The target, Killer protein from Methylobacterium: MIQSFHDSMTEAVFRGRCPKGFPADLFKAARRRLIALDGATALDDLKIPTSNRLHPLTADRAGQHAIAVNDQFRICFVWTDAGPERVEFTDYH

The starting binder, a nanobody: QLQLVESGGGLVQAGGSMRLSCAASRNIEDDYVGWHRQAPGKQRELVAHIFEGETGYADSVKGRFTISRDNTKNTVYLQMNSLKVEDTAVYYCAALDMDQGEHYWGQGTQVTVSS

In silico complex, binder last:
Amino acid sequence: MIQSFHDSMTEAVFRGRCPKGFPADLFKAARRRLIALDGATALDDLKIPTSNRLHPLTADRAGQHAIAVNDQFRICFVWTDAGPERVEFTDYH
Amino acid sequence: QLQLVESGGGLVQAGGSMRLSCAASRNIEDDYVGWHRQAPGKQRELVAHIFEGETGYADSVKGRFTISRDNTKNTVYLQMNSLKVEDTAVYYCAALDMDQGEHYWGQGTQVTVSS
Repeated sequence: MIQSFHDSMTEAVFRGRCPKGFPADLFKAARRRLIALDGATALDDLKIPTSNRLHPLTADRAGQHAIAVNDQFRICFVWTDAGPERVEFTDYH
Repeated sequence: QLQLVESGGGLVQAGGSMRLSCAASRNIEDDYVGWHRQAPGKQRELVAHIFEGETGYADSVKGRFTISRDNTKNTVYLQMNSLKVEDTAVYYCAALDMDQGEHYWGQGTQVTVSS
């Protein structure tokens, strides 16, 4: 289960609200990824579908993982024994 | 509501084979479906999973276990070959509803591998 969110925008999307400024055309796709993340019992659950492109992050995001929403946006998180923490919908950079 | 019922467990000798079935009360073609197992005194672990035609396996079962789906029967299978004593556990079927965000678990089926 998701333990915490990085920001209120990501939490709103998970709870089924499309906040102001969120890309409306990505709302359903982003929420489905958040549902999968909430439901994951292990990090490896997220390896399928392979379009998630599950991978660890480096540099300023070392200790995080990401799954793709599309070519521009991803969901970043810290995986812990209690579940994902600091869950964040953001662009690639 | 989704109900999941596992069947096909029992006693088998090491080196043997067994197929588990997970019958669903509705079509689960679009659900994320996994087989988990729990040995006495151990944490439940993911064994195999299937979503949108893609499959994955725990390292301990790769090459021996195969997950598959028959959507006409709303059933997911776990074929277990070359069984080892270490495979002894209660095996659970689980489904994640990707639209509602709900998890569903079966009651489990016992698999016992004797030497």

The site had two parts. Target helices supplied the basic Lys28, Arg31 and Arg32, along with Ile35, Ala36 and Gly39. Further along the target chain, the helical residues Asp45 and Thr50 flanked a loop bearing the nonpolar Ile48 and Pro49. At the start, the binder met the first part with CDR3 and the second with CDR1, CDR2 and one framework residue. Numbering runs sequentially along each chain and follows no antibody scheme. All structures and binding effects described here were predicted by computation, and none was measured.

Trial 1, Tyr32→Trp in the binder's CDR1, was predicted to be helpful. Tyrosine had rested against target Ile48, whereas tryptophan found no lasting partner. Elsewhere, binder Asp30 gained a backbone hydrogen bond with target Arg32, and binder Glu52 settled against target Pro49, so the benefit may have been indirect. This variant became the incumbent, the best design so far and the base for further edits.

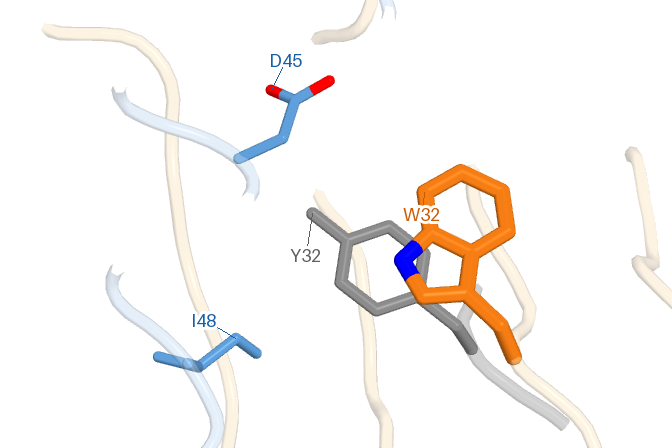
Tyr32→Trp is shown with target Asp45 and Ile48, with the old side chain gray, the new one orange and target residues blue. Here and below, any dashes link polar atoms that lie close in one sampled model; some don't hold up in repeat predictions, and the text doesn't count them.

In trial 2, Met98→Leu in CDR3 made predicted binding weaker. Methionine had lain across target Arg32, Ile35 and Ala36, but the leucine variant could not be placed reliably. A branched side chain may have adapted less readily in this background. The incumbent kept Met98.

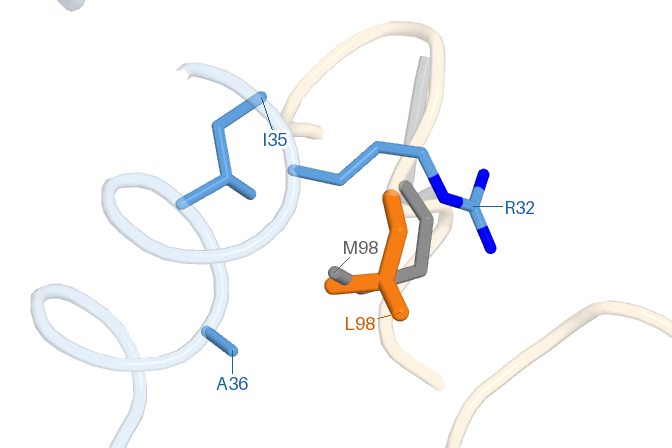
Met98→Leu is shown with target Arg32, Ile35 and Ala36.

Trial 3, Phe51→Val + Gly56→Ile in CDR2, was predicted to be harmless. Binder position 51 traded target Pro49 for Ile48. Isoleucine at 56 reached target Asp45, Lys47 and Ile48, where glycine had only grazed Ile48, and binder Glu52 gained a salt bridge to target Arg32. The added contacts brought no net advantage, and the incumbent stood.

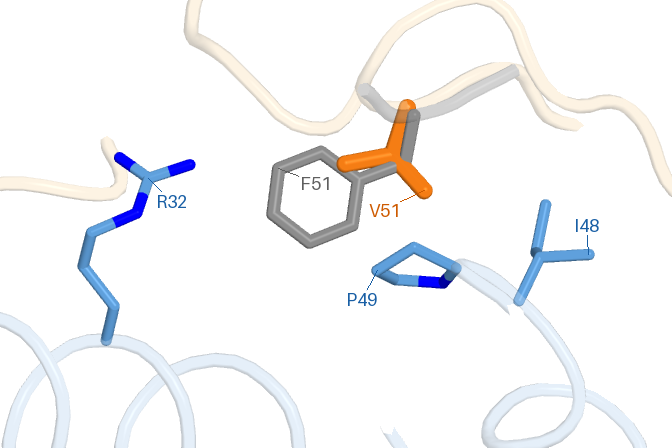
Phe51→Val is shown with target Arg32, Ile48 and Pro49.

Trial 4 combined Trp32→Arg + Met98→Leu, and predicted binding was much stronger. Unlike tryptophan, the binder's new Arg32 lay against target Ile48 and hydrogen-bonded to the backbone of target Asp45 and Ile48. Leucine covered the same target residues as methionine, while binder Glu52 lost its packing against target Pro49.

This variant differed from that of trial 2 only at position 32, which points to arginine as the source of the gain. Its long side chain ends in hydrogen-bond donors well suited to exposed backbone carbonyls. Both edits entered the incumbent, although leucine had shown no benefit of its own.

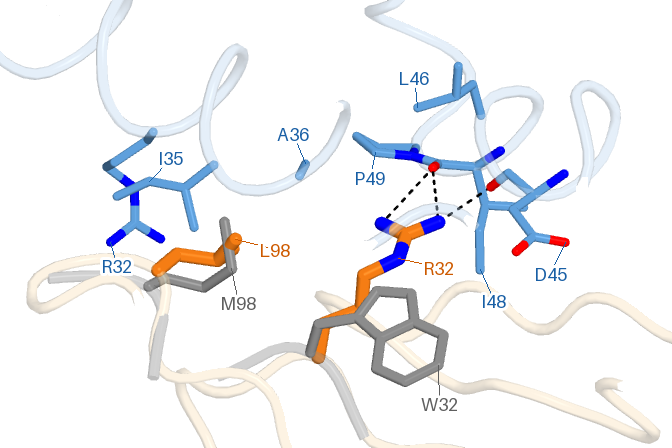
Trp32→Arg + Met98→Leu are shown with target Arg32, Ile35, Ala36, Asp45 and Ile48.

Trial 5, His49→Met + Glu54→His + Asp99→Glu, had a strongly negative predicted effect. In CDR2, His49 had touched target Asp45 and Ile48, while Glu54 had lain along target Ile48, Pro49 and Thr50, hydrogen-bonding to the threonine's side chain and backbone. In CDR3, Asp99 had made a backbone hydrogen bond with target Arg31 and a salt bridge to target Arg32. The variant had no dependable binding geometry, and no single edit could be blamed.

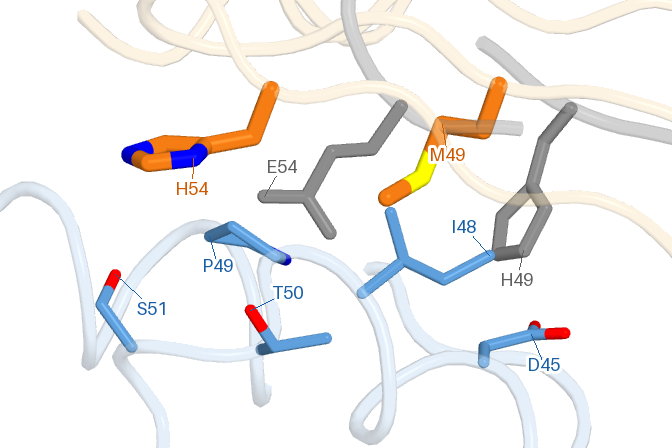
His49→Met + Glu54→His are shown with target Asp45, Ile48, Pro49 and Thr50.

Trial 6, His49→Lys, was predicted to be very harmful. Lysine kept the contact with target Ile48 and formed a salt bridge to target Asp45. However, binder Arg32 lost both its hydrogen bond and its packing with Ile48, leaning on Asp45 instead. The new charge pair probably did not repay the disturbance to the arginine.

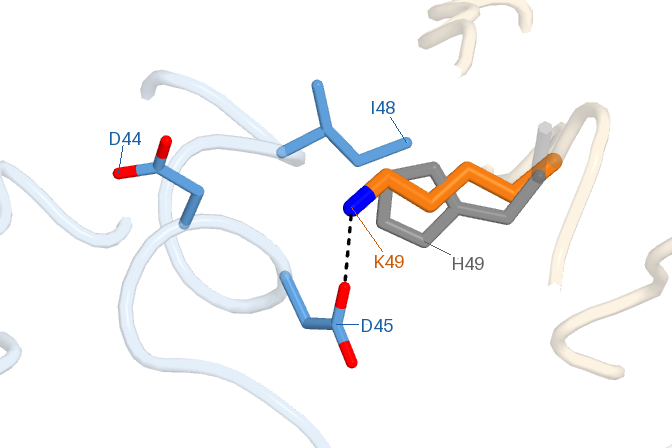
His49→Lys is shown with target Asp44, Asp45 and Ile48.

With Glu54→Thr in trial 7, predicted binding was much weaker. No reliable complex emerged to replace the one in which glutamate had gripped target Thr50. Threonine can also form hydrogen bonds, but it is shorter and uncharged, which suggests that this spot needed the reach or the carboxylate of glutamate.

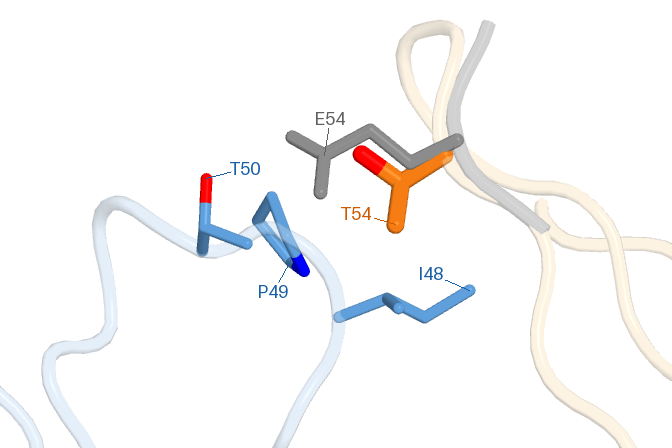
Glu54→Thr is laid onto the incumbent's pose beside target Ile48, Pro49 and Thr50.

Trial 8, Gly56→Asp, had a large negative predicted effect. Where glycine had skimmed target Ile48, aspartate pressed against it and paired with target Lys47. Yet binder Lys62 now sat near that same positive charge, and binder Arg32 lost its packing against Ile48. Since isoleucine had been tolerated here in trial 3, albeit in another background, charge seemed a likelier problem than size.

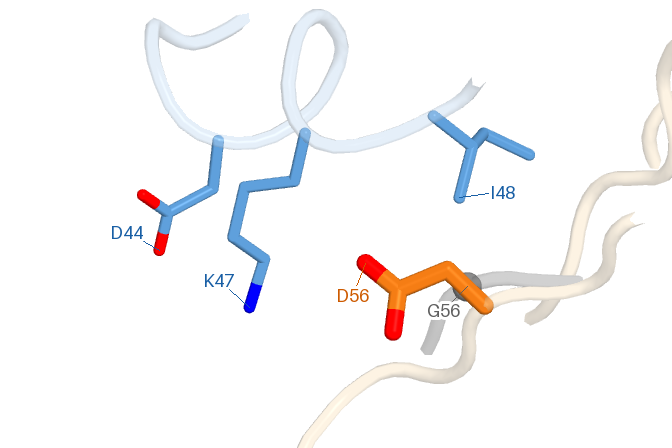
Gly56→Asp is shown with target Asp44, Lys47 and Ile48.

In trial 9, His49→Tyr left predicted binding far weaker. Tyrosine still touched target Ile48 but no longer Asp45, and binder Arg32 lost its hydrogen bond and packing with Ile48. Lysine had caused the same losses at the arginine, so the compact histidine may have served partly by leaving it room.

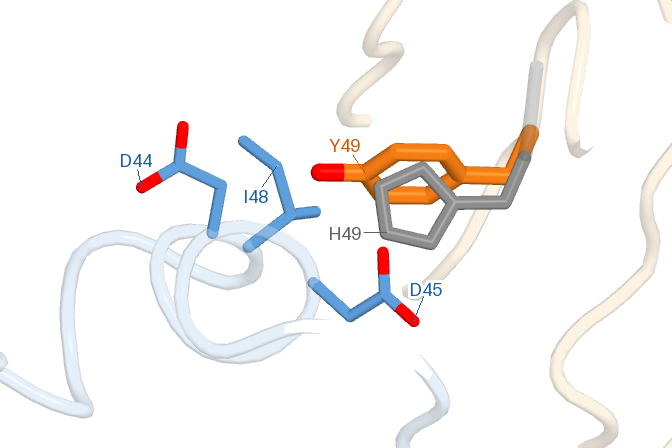
His49→Tyr is shown with target Asp44, Asp45 and Ile48.

Trial 10, Arg32→Phe + Glu54→Gln + Asp99→Trp, was predicted to be severely harmful. The original residues had supplied polar links from all three CDRs, to the target backbone at Asp45 and Ile48, to target Thr50, and to target Arg31 and Arg32. The variant's placement was uncertain. Aromatic rings could hardly have replaced the charged groups, though the cost of each edit remained unknown.

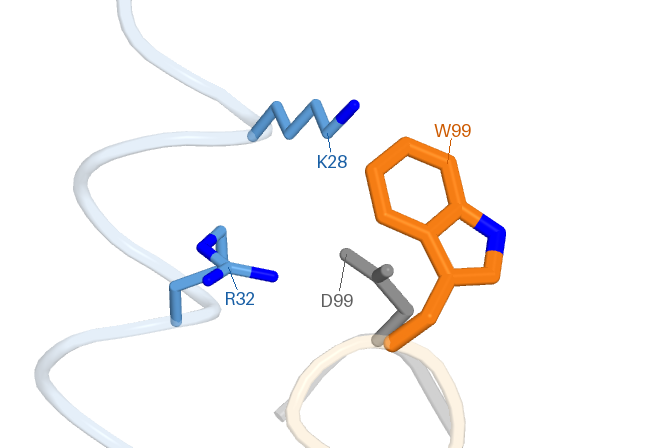
Asp99→Trp is laid onto the incumbent's pose beside target Lys28 and Arg32.

For Leu98→Asp in trial 11, the predicted effect was strongly negative. Leucine had covered target Arg32, Ile35 and Ala36, and with aspartate the binder found no convincing position. An acid might look attractive near an arginine, but this patch probably presented mostly hydrocarbon, including the arginine's stem. Burying a carboxylate there would carry a high desolvation cost.

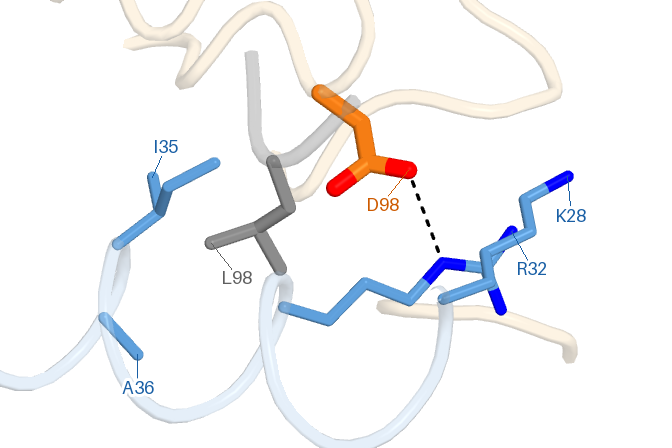
Leu98→Asp is shown with target Lys28, Arg32, Ile35 and Ala36.

Trial 12, His103→Asn in CDR3, left predicted binding essentially unchanged. Histidine had only brushed target Asp38 and Gly39, and asparagine made no persistent contact. This peripheral position apparently contributed little, and the incumbent kept histidine.

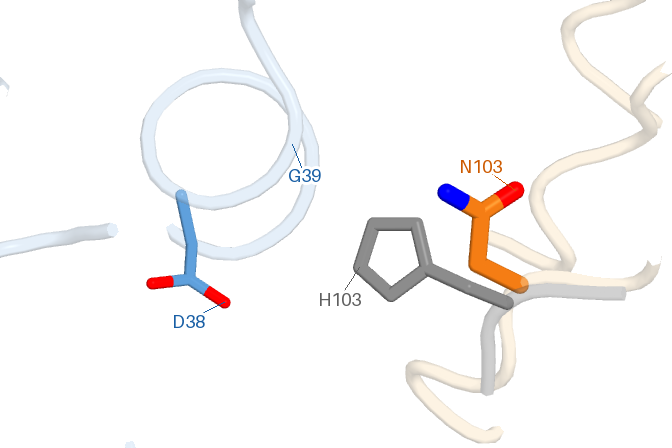
His103→Asn is shown with target Asp38 and Gly39.

Trial 13, Glu52→Lys + Thr55→Leu + Leu98→Phe, was predicted to be harmful. The two CDR2 positions lost their faint contacts with target Pro49 and Ile48. Phenylalanine kept target Arg32 and Ile35 and added a backbone hydrogen bond with target Arg31, but gave up Ala36.

The binder also shifted. Its framework residues Arg44 and Leu46 made backbone hydrogen bonds with target Thr41 and Asp45, respectively, and Leu46 met target Ile48. Meanwhile, binder Arg32 lost its bond to Asp45 and its packing against Ile48, and binder His49 left Asp45. The new contacts seemed a poor exchange for the old.

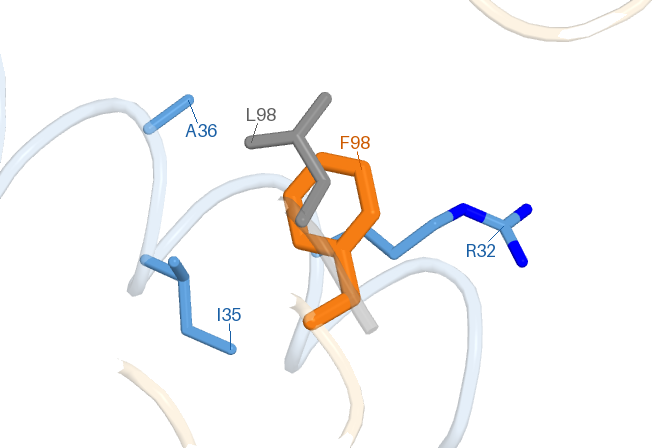
Leu98→Phe is shown with target Arg32, Ile35 and Ala36.

Trial 14 paired Glu54→Leu + Leu96→Asn, and predicted binding was much weaker. One edit removed the carboxylate that had bonded to target Thr50, and the other put a polar amide where CDR3 had rested on target Ile35. Either mismatch could explain why no trustworthy arrangement was found.

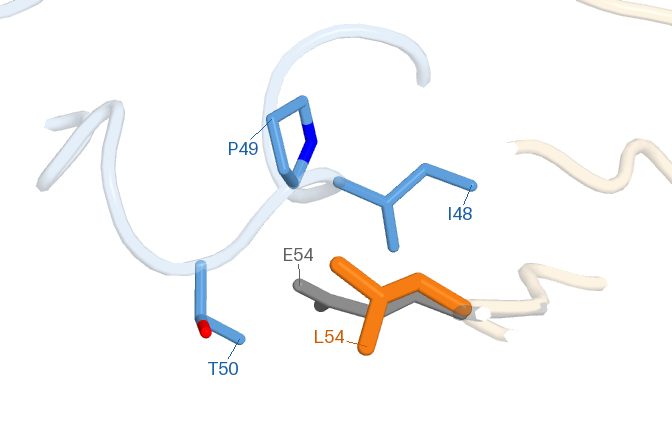
Glu54→Leu is laid onto the incumbent's pose beside target Ile48, Pro49 and Thr50.

In trial 15, Glu52→Leu + Asp99→Glu had a sharply negative predicted effect. Position 52 lost its light touch on target Pro49, while Glu99 preserved the backbone hydrogen bond with target Arg31 and the salt bridge to target Arg32. The binder moved, however, and lost the packing of its Arg32 against target Ile48 and of its Leu98 against target Arg32. Glutamate's extra methylene may have forced that movement, but the edit was never tested alone.

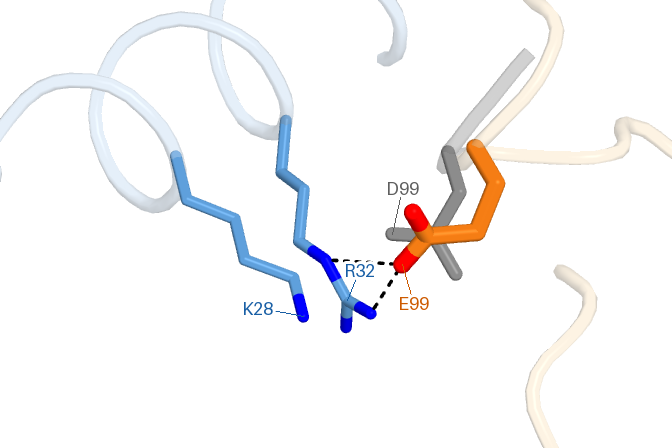
Asp99→Glu is shown with target Lys28 and Arg32.

Trial 16, His49→Tyr + Glu52→Met + Leu98→Met, was predicted to be very harmful. It altered the residues facing target Asp45, Ile48 and Pro49 as well as the patch around target Ile35, and the resulting complex was too uncertain to interpret. Tyrosine at 49 had been costly alone and may have been enough to account for the result.

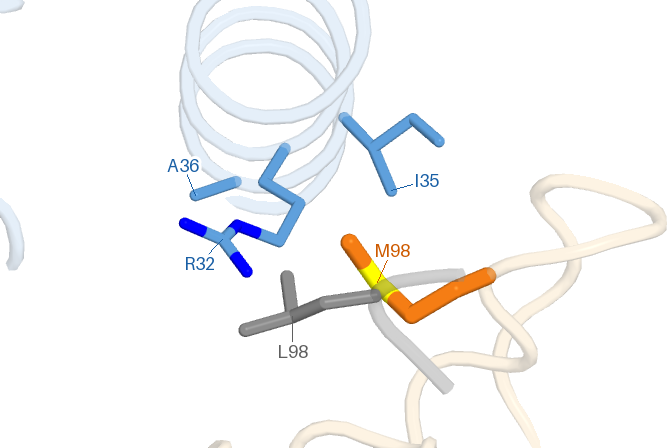
Leu98→Met is shown with target Arg32, Ile35 and Ala36.

Trial 17, Phe51→Ile + Glu52→Asp + Gln100→Leu, made predicted binding stronger. Isoleucine touched both target Ile48 and Pro49, where phenylalanine had reached only Pro49. Like their predecessors, Asp52 merely grazed target Pro49, and Leu100 in CDR3 skimmed target Arg31 and Ile35. Binder Arg32 lost its packing against Ile48 but kept its hydrogen bonds. A closer aliphatic fit to the loop was a plausible reason for the gain, though no edit was isolated. All three were carried forward.

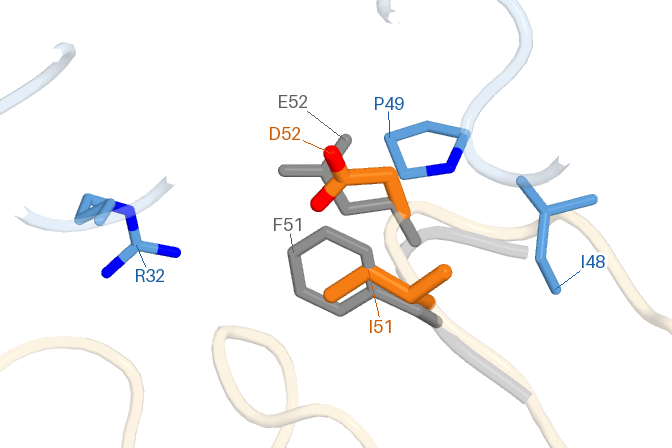
Phe51→Ile + Glu52→Asp are shown with target Arg32, Ile48 and Pro49.

The best design of the series thus carried Tyr32→Arg + Phe51→Ile + Glu52→Asp + Met98→Leu + Gln100→Leu. Its predicted binding was much stronger than that of the start, and its interface was modelled with confidence.

Its sequence: QLQLVESGGGLVQAGGSMRLSCAASRNIEDDRVGWHRQAPGKQRELVAHIIDGETGYADSVKGRFTISRDNTKNTVYLQMNSLKVEDTAVYYCAALDLDLGEHYWGQGTQVTVSS

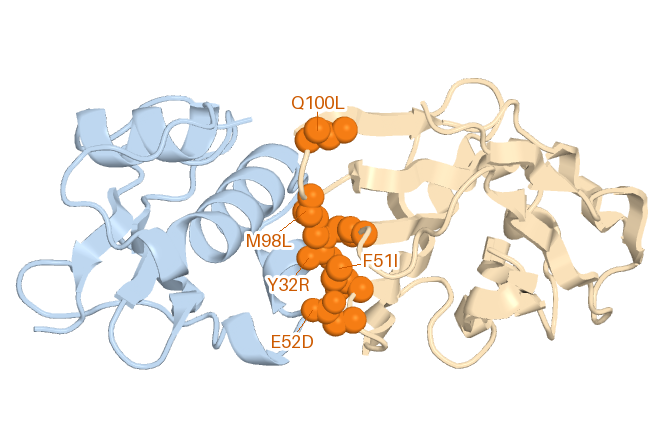
The whole final complex is shown with the target pale blue, the binder pale orange and the side chains that differ from the start as orange spheres.

Around the target's Asp45 to Thr50 stretch, the predictions favored well-placed hydrogen bonds with compact packing. On the binder, that meant arginine at 32 to reach the target backbone, histidine at 49 against target Asp45 and Ile48, and glutamate at 54 to hold target Thr50. A nonpolar residue at binder position 51, isoleucine in the best design, covered the loop. On the helical patch, the favored designs set binder Leu96 and Leu98 against target Ile35, while binder Asp99 and a backbone hydrogen bond from binder Asp30 engaged target Arg32.

The predictions disfavored lysine or tyrosine at binder position 49, threonine at 54, and aspartate at 56 or 98. Every other replacement of binder Glu54, Leu96 or Asp99 also fared badly, though only tested in combination. Above all, they favored preserving the hydrogen bonds of binder Arg32 and Glu54 over adding salt bridges or extra contacts nearby.